# Substitutions in an antibody Fv directed at a HicB-like antitoxin

The target was a Pleomorphomonas protein containing a HicB-like antitoxin domain, and the binder was an antibody Fv.

Target sequence: MAYAVALIHEEENSSFGVSFPDFPGCVSAASNLNDAIARAAVALAAHVKTLGENSQTLPALRTIDDIRRTLEIREAIIAAVPVDMPGKSIPVQITLNEHLLAALDRSAKASGTTRSDKIAEAIRASLRV

Starting heavy and light chains: VH: QVQLQESGPGLVKPSETLSLTCTVSGFPVSGSSWHWVRQAPGKGLEWLGVISKSGSTKYNTPFTSRLTISVDTSKNQFSLKLSSVTAADTAVYYCARLRMLALLHWGQGTLVTVSS VL: EIVLTQSPDFQSVTPKEKVTITCRASQSVWIFLHWYQQKPDQSPKLLIKHITTLASGIPSRFSGSGSGTDFTLTINSLEAEDAATYYCQQNLQYPLTFGQGTKLEIK

Predicted complex (target, then binder):
């Protein structure tokens, strides 16, 4: 699980705006702070997914320390927002019980996806990521 | 709604101190960071300095020895003093408020002419 | 100090044309690049913050783009009231700096 730094600031209408220094154009807003952060996480996930799908360059993620070291204007709340950064697919070879694999393949077909995607989904669920 | 208004003498003699005040309406001066920006006739914008909520200041390099920015909370004002002025200091002076990480609210500006 | 260089310094344009103004930073300013519009005898007005976000009340014909060190302000269909000087500005680090300005006039 990677983390992107968010800057949260008040907007003119007493709402909260969120921007990401590493992701130009990825923004959100809400009438209160908790909603602004929640919407920012959703917006970031969608933004990163789009970059990955279009084979666009994914930025290196700055840390909070990097931001505090460089950004001298201290008018915003700084937060770290969890995000799944796309990685390269690496082939692996595994051995599974044949009945378990058949059940997995049925589930993948029912979901309109692949064996590999279903395995990755199960691994994420098990690792709570 | 926040409003900013510059005030002060429009004419200052060379070698004297230019002194301006920005009166803030609709928001407490203690609640934000406040900036001074100037513009010489026919020229671009030049940032002079800032005073933060904590009272700490930062000044643009050419002005570090001549510029003082201060706050008067009782009058809801912040001020600029620029010492030892020359004709090169003739400009329109703007006060501005940082909001949303940008200079959002600007005063109308006041022309200060440095001349004998 | 981060230097911002705008191009062009001056442009005379016909109404309804697309106008592009560029701003180049001497080092990365991340997303902390803003655009201001200044009409004759008026205060600067925030036009775009954080590269792309229009300030309240700004017409949708204005847009911003870019990243890192290279930024662009675009006016998609110029109107007569858009005759002004435009400044980019960074506030990643002190001192805050402005580009030298781009003056647009109507032909």
């Amino acid at each position: 699980m990677a983390y992107a730094v968010a800057l949260i600031h008040e907007e003119e209408n007493s709402s909260f705006g969120v921007s990401f220094p590493d992701f130009p154009g990825c923004v959100s807003a809400a009438s209160n702070l908790n909603d602004a952060i929640a919407r920012a996480a959703v917006a970031l996930a969608a933004h990163v997914k789009t970059l990955g799908e279009n084979s666009q360059t994914l930025p290196a993620l700055r840390t909070i320390d990097d931001i505090r070291r460089t950004l001298e204007i201290r008018e915003a709340i700084i937060a770290a927002v969890p995000v799944d950064m796309p990685g390269k697919s690496i082939p692996v070879q595994i051995t599974l019980n044949e009945h378990l694999l058949a059940a997995l393949d049925r589930s993948a077909k029912a979901s309109g996806t692949t064996r590999s995607d279903k395995i990755a989904e199960a691994i994420r669920a098990s690792l709570r990521v | 709604q926040v409003q900013l208004q510059e005030s002060g003498p429009g004419l200052v003699k060379p070698s004297e101190t230019l002194s301006l005040t920005c009166t803030v309406s609709g928001f407490p001066v203690s609640g934000s960071s406040w900036h001074w920006v100037r513009q010489a006739p026919g020229k671009g914008l030049e940032w002079l300095g800032v005073i933060s909520k904590s009272g700490s200041t930062k000044y643009n390099t050419p002005f570090t020895s001549r510029l003082t920015i201060s706050v008067d909370t009782s009058k809801n004002q912040f001020s600029l003093k620029l010492s030892s002025v020359t004709a090169a200091d003739t400009a329109v002076y703007y006060c501005a408020r940082l909001r949303m990480l940008a200079l959002l609210h600007w005063g109308q500006g006041t022309l200060v002419t440095v001349s004998s | 100090e981060i230097v911002l260089t705008q191009s062009p310094d001056f442009q005379s344009v016909t109404p309804k044309e697309k106008v592009t103004i560029t701003c180049r930073a001497s080092q990365s300013v991340w997303i902390f690049l803003h655009w201001y519009q200044q009409k004759p005898d008026q205060s600067p007005k925030l036009l775009i913050k954080h590269i792309t976000t229009l300030a309240s009340g700004i017409p949708s014909r204005f847009s911003g783009s870019g990243s890192g060190t290279d930024f662009t302000l675009t006016i998609n269909s110029l109107e007569a009231e858009d005759a002004a000087t435009y400044y980019c500005q960074q506030n990643l680090q002190y001192p805050l700096t402005f580009g030298q300005g781009t003056k647009l006039e109507i032909k």

The site on the target combined hydrophobic residues (L7, P21, P24, L71, I73 and A76) with the acidic run E10 to E12 and the glutamates E72 and E75. In the starting design, heavy CDR-H3 lay against L7, H9, the acidic run, E75 and A76, while the light chain covered the prolines and T70 to I73. Residues are numbered sequentially along each chain, not by an antibody scheme. All structures and effects reported here were computed predictions, not measurements.

## CDR-H3 and CDR-L3 beside the target glutamates

Heavy L98Q appeared to impair predicted binding severely. In CDR-H3, L98 had rested against target E75, whereas the mutant could not be placed reliably on the target. Glutamine is close to leucine in size but polar, which suggested a need for hydrophobic character here.

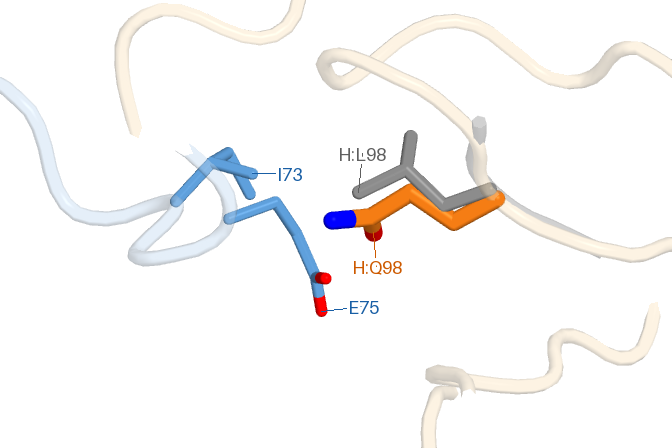
Heavy L98Q laid onto the earlier design's pose, with the old side chain in gray, the new one in orange, and target I73 and E75 in blue. These views use one predicted model apiece and draw its polar contacts as dashes; a bond that most other predictions lack is treated as absent in the text.

With heavy L98F + light Q93K, predicted binding improved relative to the starting design, and both substitutions were carried forward. Heavy F98 kept the contact with target E75 and also reached I73. In CDR-L3, light K93 lay against target E72 as the glutamine had, while heavy R99 lost its salt bridge to target E10. This mutant alone could not show which substitution mattered.

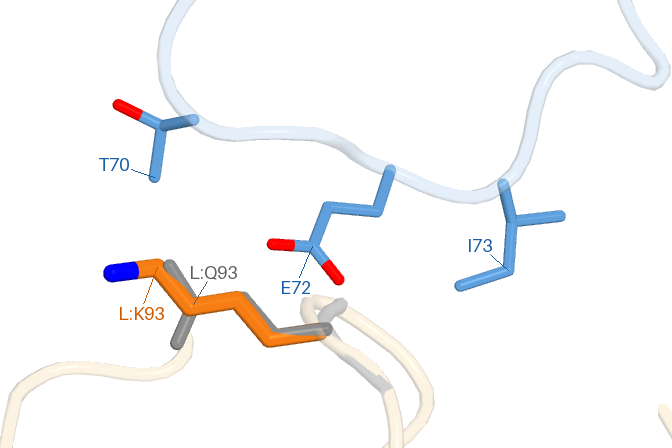
Light Q93K with target T70, E72 and I73.

As a variant of the best design so far, the reversion heavy F98L was predicted to bind about equally well, and F98 was retained. Leucine gave up target I73, but heavy R99 regained its salt bridge to target E10 and heavy L104 met target E12. Because this mutant differed from the start only by light Q93K, the lysine probably accounted for much of the earlier gain, perhaps by placing a positive charge near target E72.

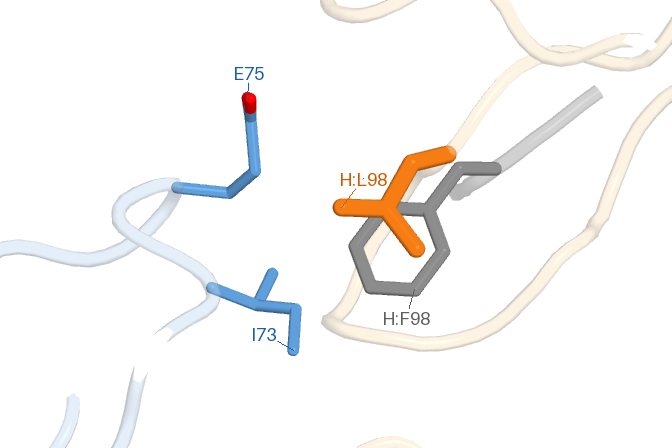
Heavy F98L with target I73 and E75.

Heavy R99L increased modelled affinity and was carried forward. The CDR-H3 arginine had contacted target E11 and hydrogen-bonded to its backbone, whereas leucine lay along E10, E11 and E12. Heavy M100 also gained a backbone-to-backbone hydrogen bond with target E10, and heavy L104 settled against target E12. Although arginine would seem the natural partner for glutamates, the shorter leucine may have let the loop sit closer to this strand, against the nonpolar stems of the acidic side chains.

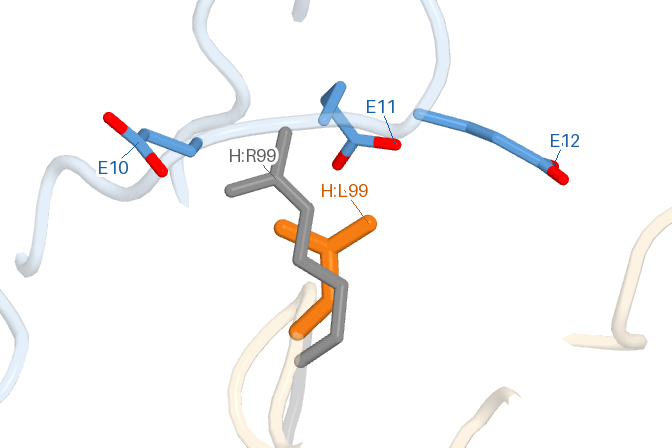
Heavy R99L with target E10, E11 and E12.

Versus the best design so far, light L96F was predicted to be the stronger binder, and it was kept. Both side chains at this CDR-L3 position contacted target I73. With phenylalanine present, heavy L101 also reached I73, while light N91 drew back from it. The larger ring may have improved the hydrophobic fit where the two chains met around this isoleucine.

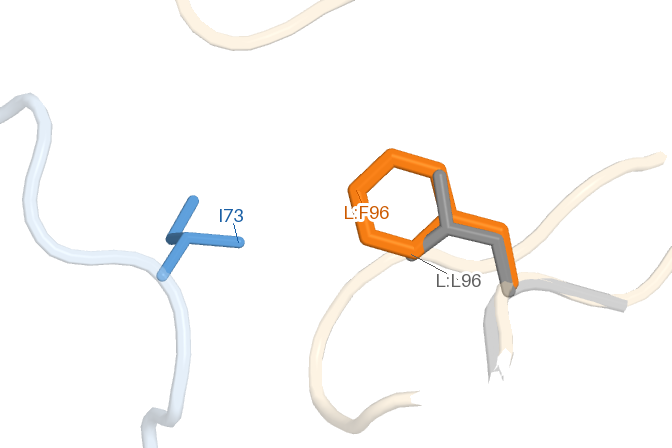
Light L96F with target I73.

The computed effect of light K49H + L92P on binding was strongly negative, and the pair was discarded. The framework residue K49 had formed a salt bridge with target E11, but histidine, shorter and mostly uncharged, held no consistent contact. In CDR-L3, P92 preserved the backbone hydrogen bond to target E72 but lost leucine's contacts with target T70 and L71. Either loss, or both, could have been responsible.

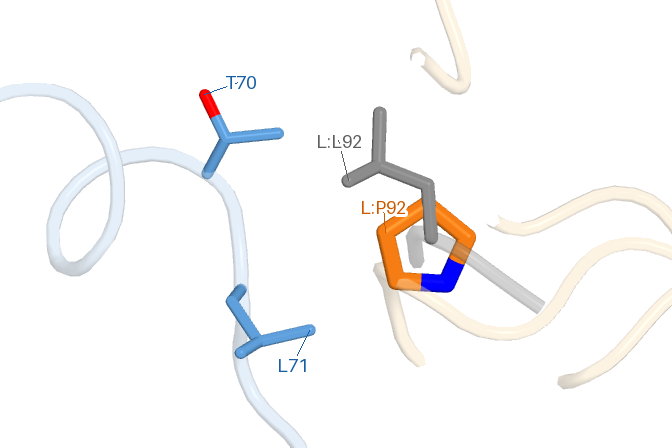
Light L92P with target T70 and L71.

## The surface around target I73 and E75

Heavy F98T + light N91F appeared to weaken predicted binding and was not kept. Heavy T98 still met target E75 but no longer I73, while light F91 in CDR-L3 pressed against I73, which the asparagine had only grazed. Heavy L101 lost I73 as well, and light Y94 lost its backbone hydrogen bond to target E72. New contacts from heavy S33 to target E75 and from light F96 to target E72 apparently did not compensate. The two substitutions' effects could not be separated.

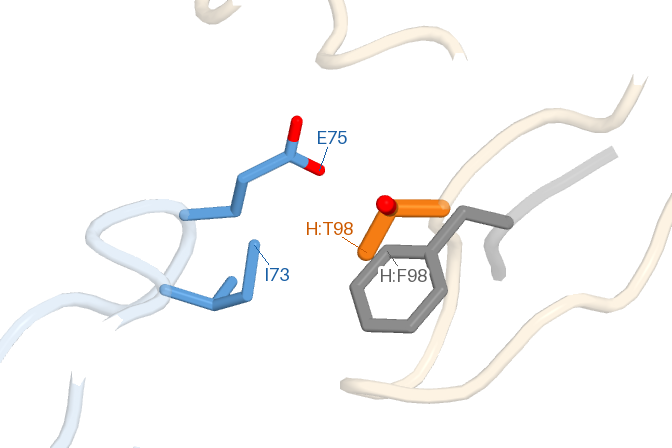
Heavy F98T with target I73 and E75.

With heavy L101T, modelled binding deteriorated, so leucine stayed. This CDR-H3 leucine had spanned target L7, H9, I73, E75 and A76, whereas threonine reached only H9. Light H50 gained a hydrogen bond to target S19, but heavy K53 lost a salt bridge to target E10 and heavy L99 lost target E12. Threonine was probably too short and polar to fill this largely hydrophobic patch.

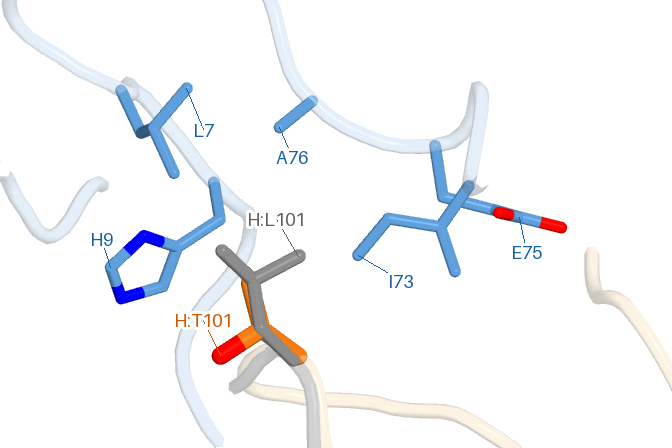
Heavy L101T with target L7, H9, I73, E75 and A76.

Heavy F98E + light K93N was predicted to be a weaker binder than the best design so far and was set aside. Heavy E98 left target I73 and E75 and only brushed R74, and light N93 did not maintain the contact with target E72. Heavy K53 gained a salt bridge to target E75, but heavy L101 lost E75 and light F96 lost I73. Adding an acid and removing a base plausibly suited this acidic surface poorly, although neither substitution was tested alone.

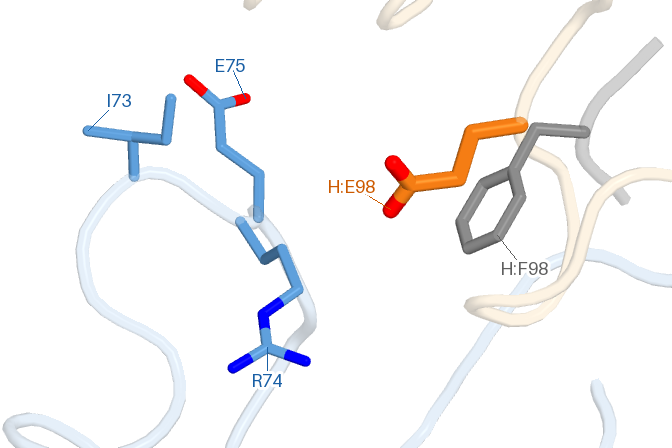
Heavy F98E with target I73, R74 and E75.

## The light-chain loops and the flanks of CDR-H3

Light L92F roughly matched the best design so far in computed affinity and was not adopted. Phenylalanine kept the contact with target T70 but lost L71 and the backbone hydrogen bond to E72. Light K93 meanwhile formed a salt bridge with target E72, which may have offset those losses.

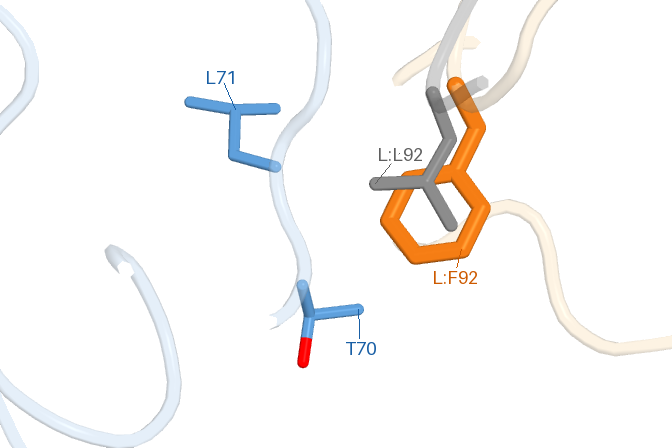
Light L92F with target T70 and L71.

Versus the best design so far, light T52S was expected to be an about equally good binder, and T52 remained. This CDR-L2 threonine had only skimmed target P24 and G25, and serine skimmed G25 alone. A methyl group at the rim of the interface probably contributed little.

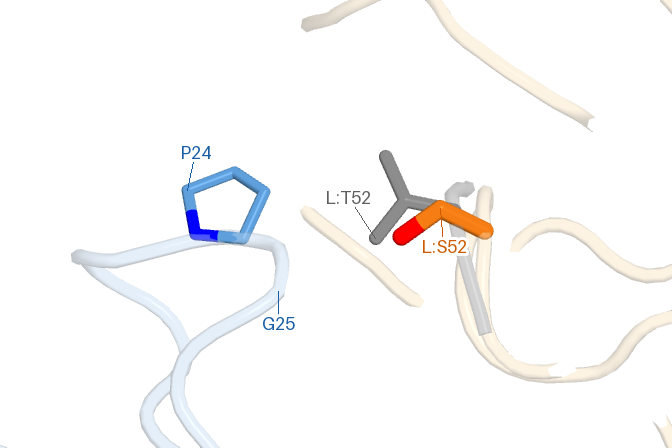
Light T52S with target P24 and G25.

The predicted effect of heavy F98K on binding was strongly negative, and it was rejected. Phenylalanine had covered target I73 and E75, but the lysine mutant yielded no dependable bound arrangement. As with glutamine, the loss of hydrophobic character was a likely cause, and the nearby glutamates were evidently not enough to favor a positive charge.

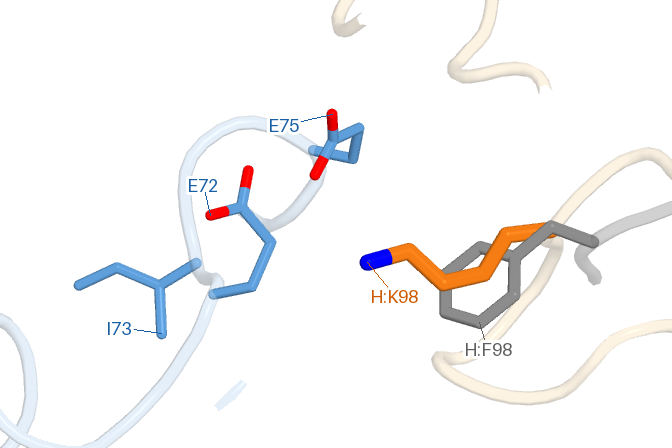
Heavy F98K with target E72, I73 and E75.

Light W30I appeared to improve modelled binding and was carried forward. In CDR-L1, tryptophan had leaned on target R62 and the helical residues I67 and T70. Isoleucine kept R62 and exchanged the helix for target P21. A compact, branched side chain may have fitted better beside the proline, although the contacts alone did not explain the gain.

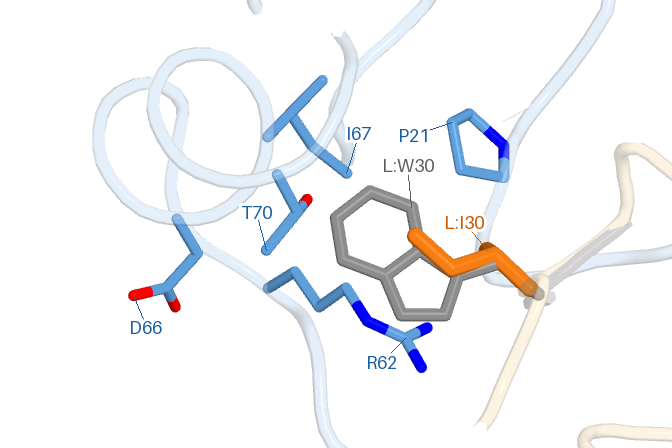
Light W30I with target P21, R62, D66, I67 and T70.

With heavy L104H + light F32A, predicted binding deteriorated sharply, and neither substitution was kept. In CDR-H3, H104 made only marginal contact with target E12, where leucine had packed, and heavy H105 lost its hydrogen bond to the same glutamate. In CDR-L1, alanine could not reach target L7 and L71 as F32 had. Both the uncovered hydrophobic surface and the loosened hold on E12 may have contributed.

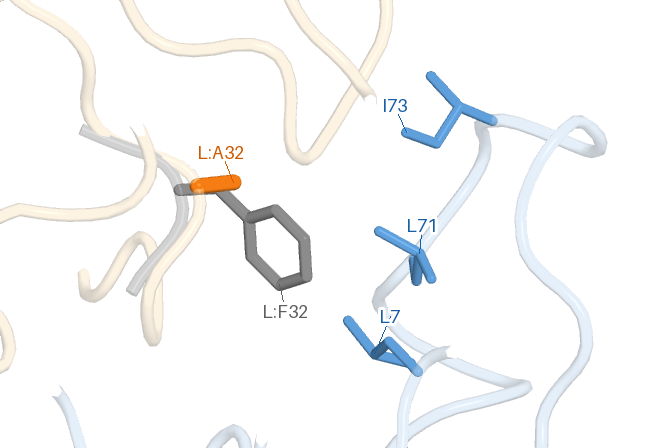
Light F32A with target L7, L71 and I73.

As a variant of the best design so far, heavy F98W was predicted to be a much weaker binder, so F98 stayed. Tryptophan retained target I73 and E75 and even added a hydrogen bond to E75, but heavy L101 lost target I73, E75 and A76. The bulkier ring probably displaced this leucine, at a cost that the hydrogen bond could not repay.

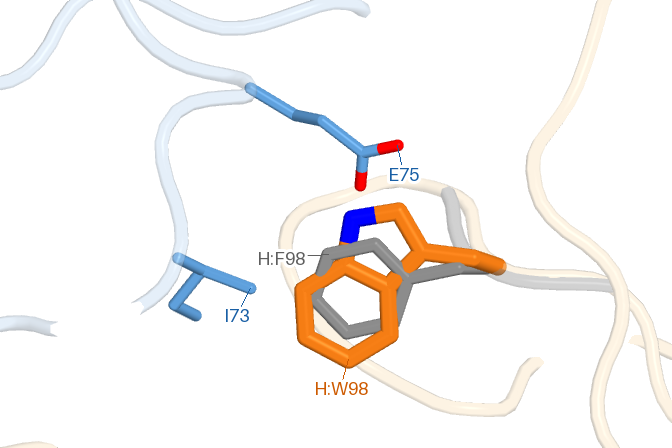
Heavy F98W with target I73 and E75.

## The interface as a whole

The best design overall carried heavy L98F + R99L and light W30I + Q93K + L96F. It was predicted to bind far better than the starting design, and its interface was modelled with confidence.

Final heavy and light chains: VH: QVQLQESGPGLVKPSETLSLTCTVSGFPVSGSSWHWVRQAPGKGLEWLGVISKSGSTKYNTPFTSRLTISVDTSKNQFSLKLSSVTAADTAVYYCARFLMLALLHWGQGTLVTVSS VL: EIVLTQSPDFQSVTPKEKVTITCRASQSVIIFLHWYQQKPDQSPKLLIKHITTLASGIPSRFSGSGSGTDFTLTINSLEAEDAATYYCQQNLKYPFTFGQGTKLEIK

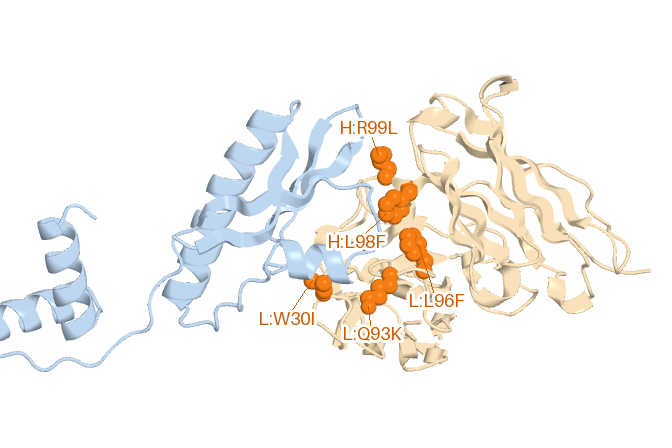
The final complex, with the target in pale blue, the binder in pale orange, and the side chains that differ from the start as orange spheres.

The predictions favored a hydrophobic center over target L7, L71, I73 and A76, built from leucine at heavy 101 and phenylalanine at light 96 and probably light 32. At heavy 98 they favored leucine or phenylalanine, hydrophobic but small enough to leave room for heavy L101. Toward the edges, leucine was preferred to arginine at heavy 99, and isoleucine to tryptophan at light 30. Light 92 accepted leucine or phenylalanine, and light 52 threonine or serine.

Positive charge suited particular places: light K93 lay beside target E72, while light K49 and heavy K53 paired with target E11 and E10, respectively. The predictions argued against polar, charged or oversized residues at heavy 98 and a small polar residue at heavy 101. They also disfavored light K49H + L92P and heavy L104H + light F32A, although that evidence applied only to the pairs.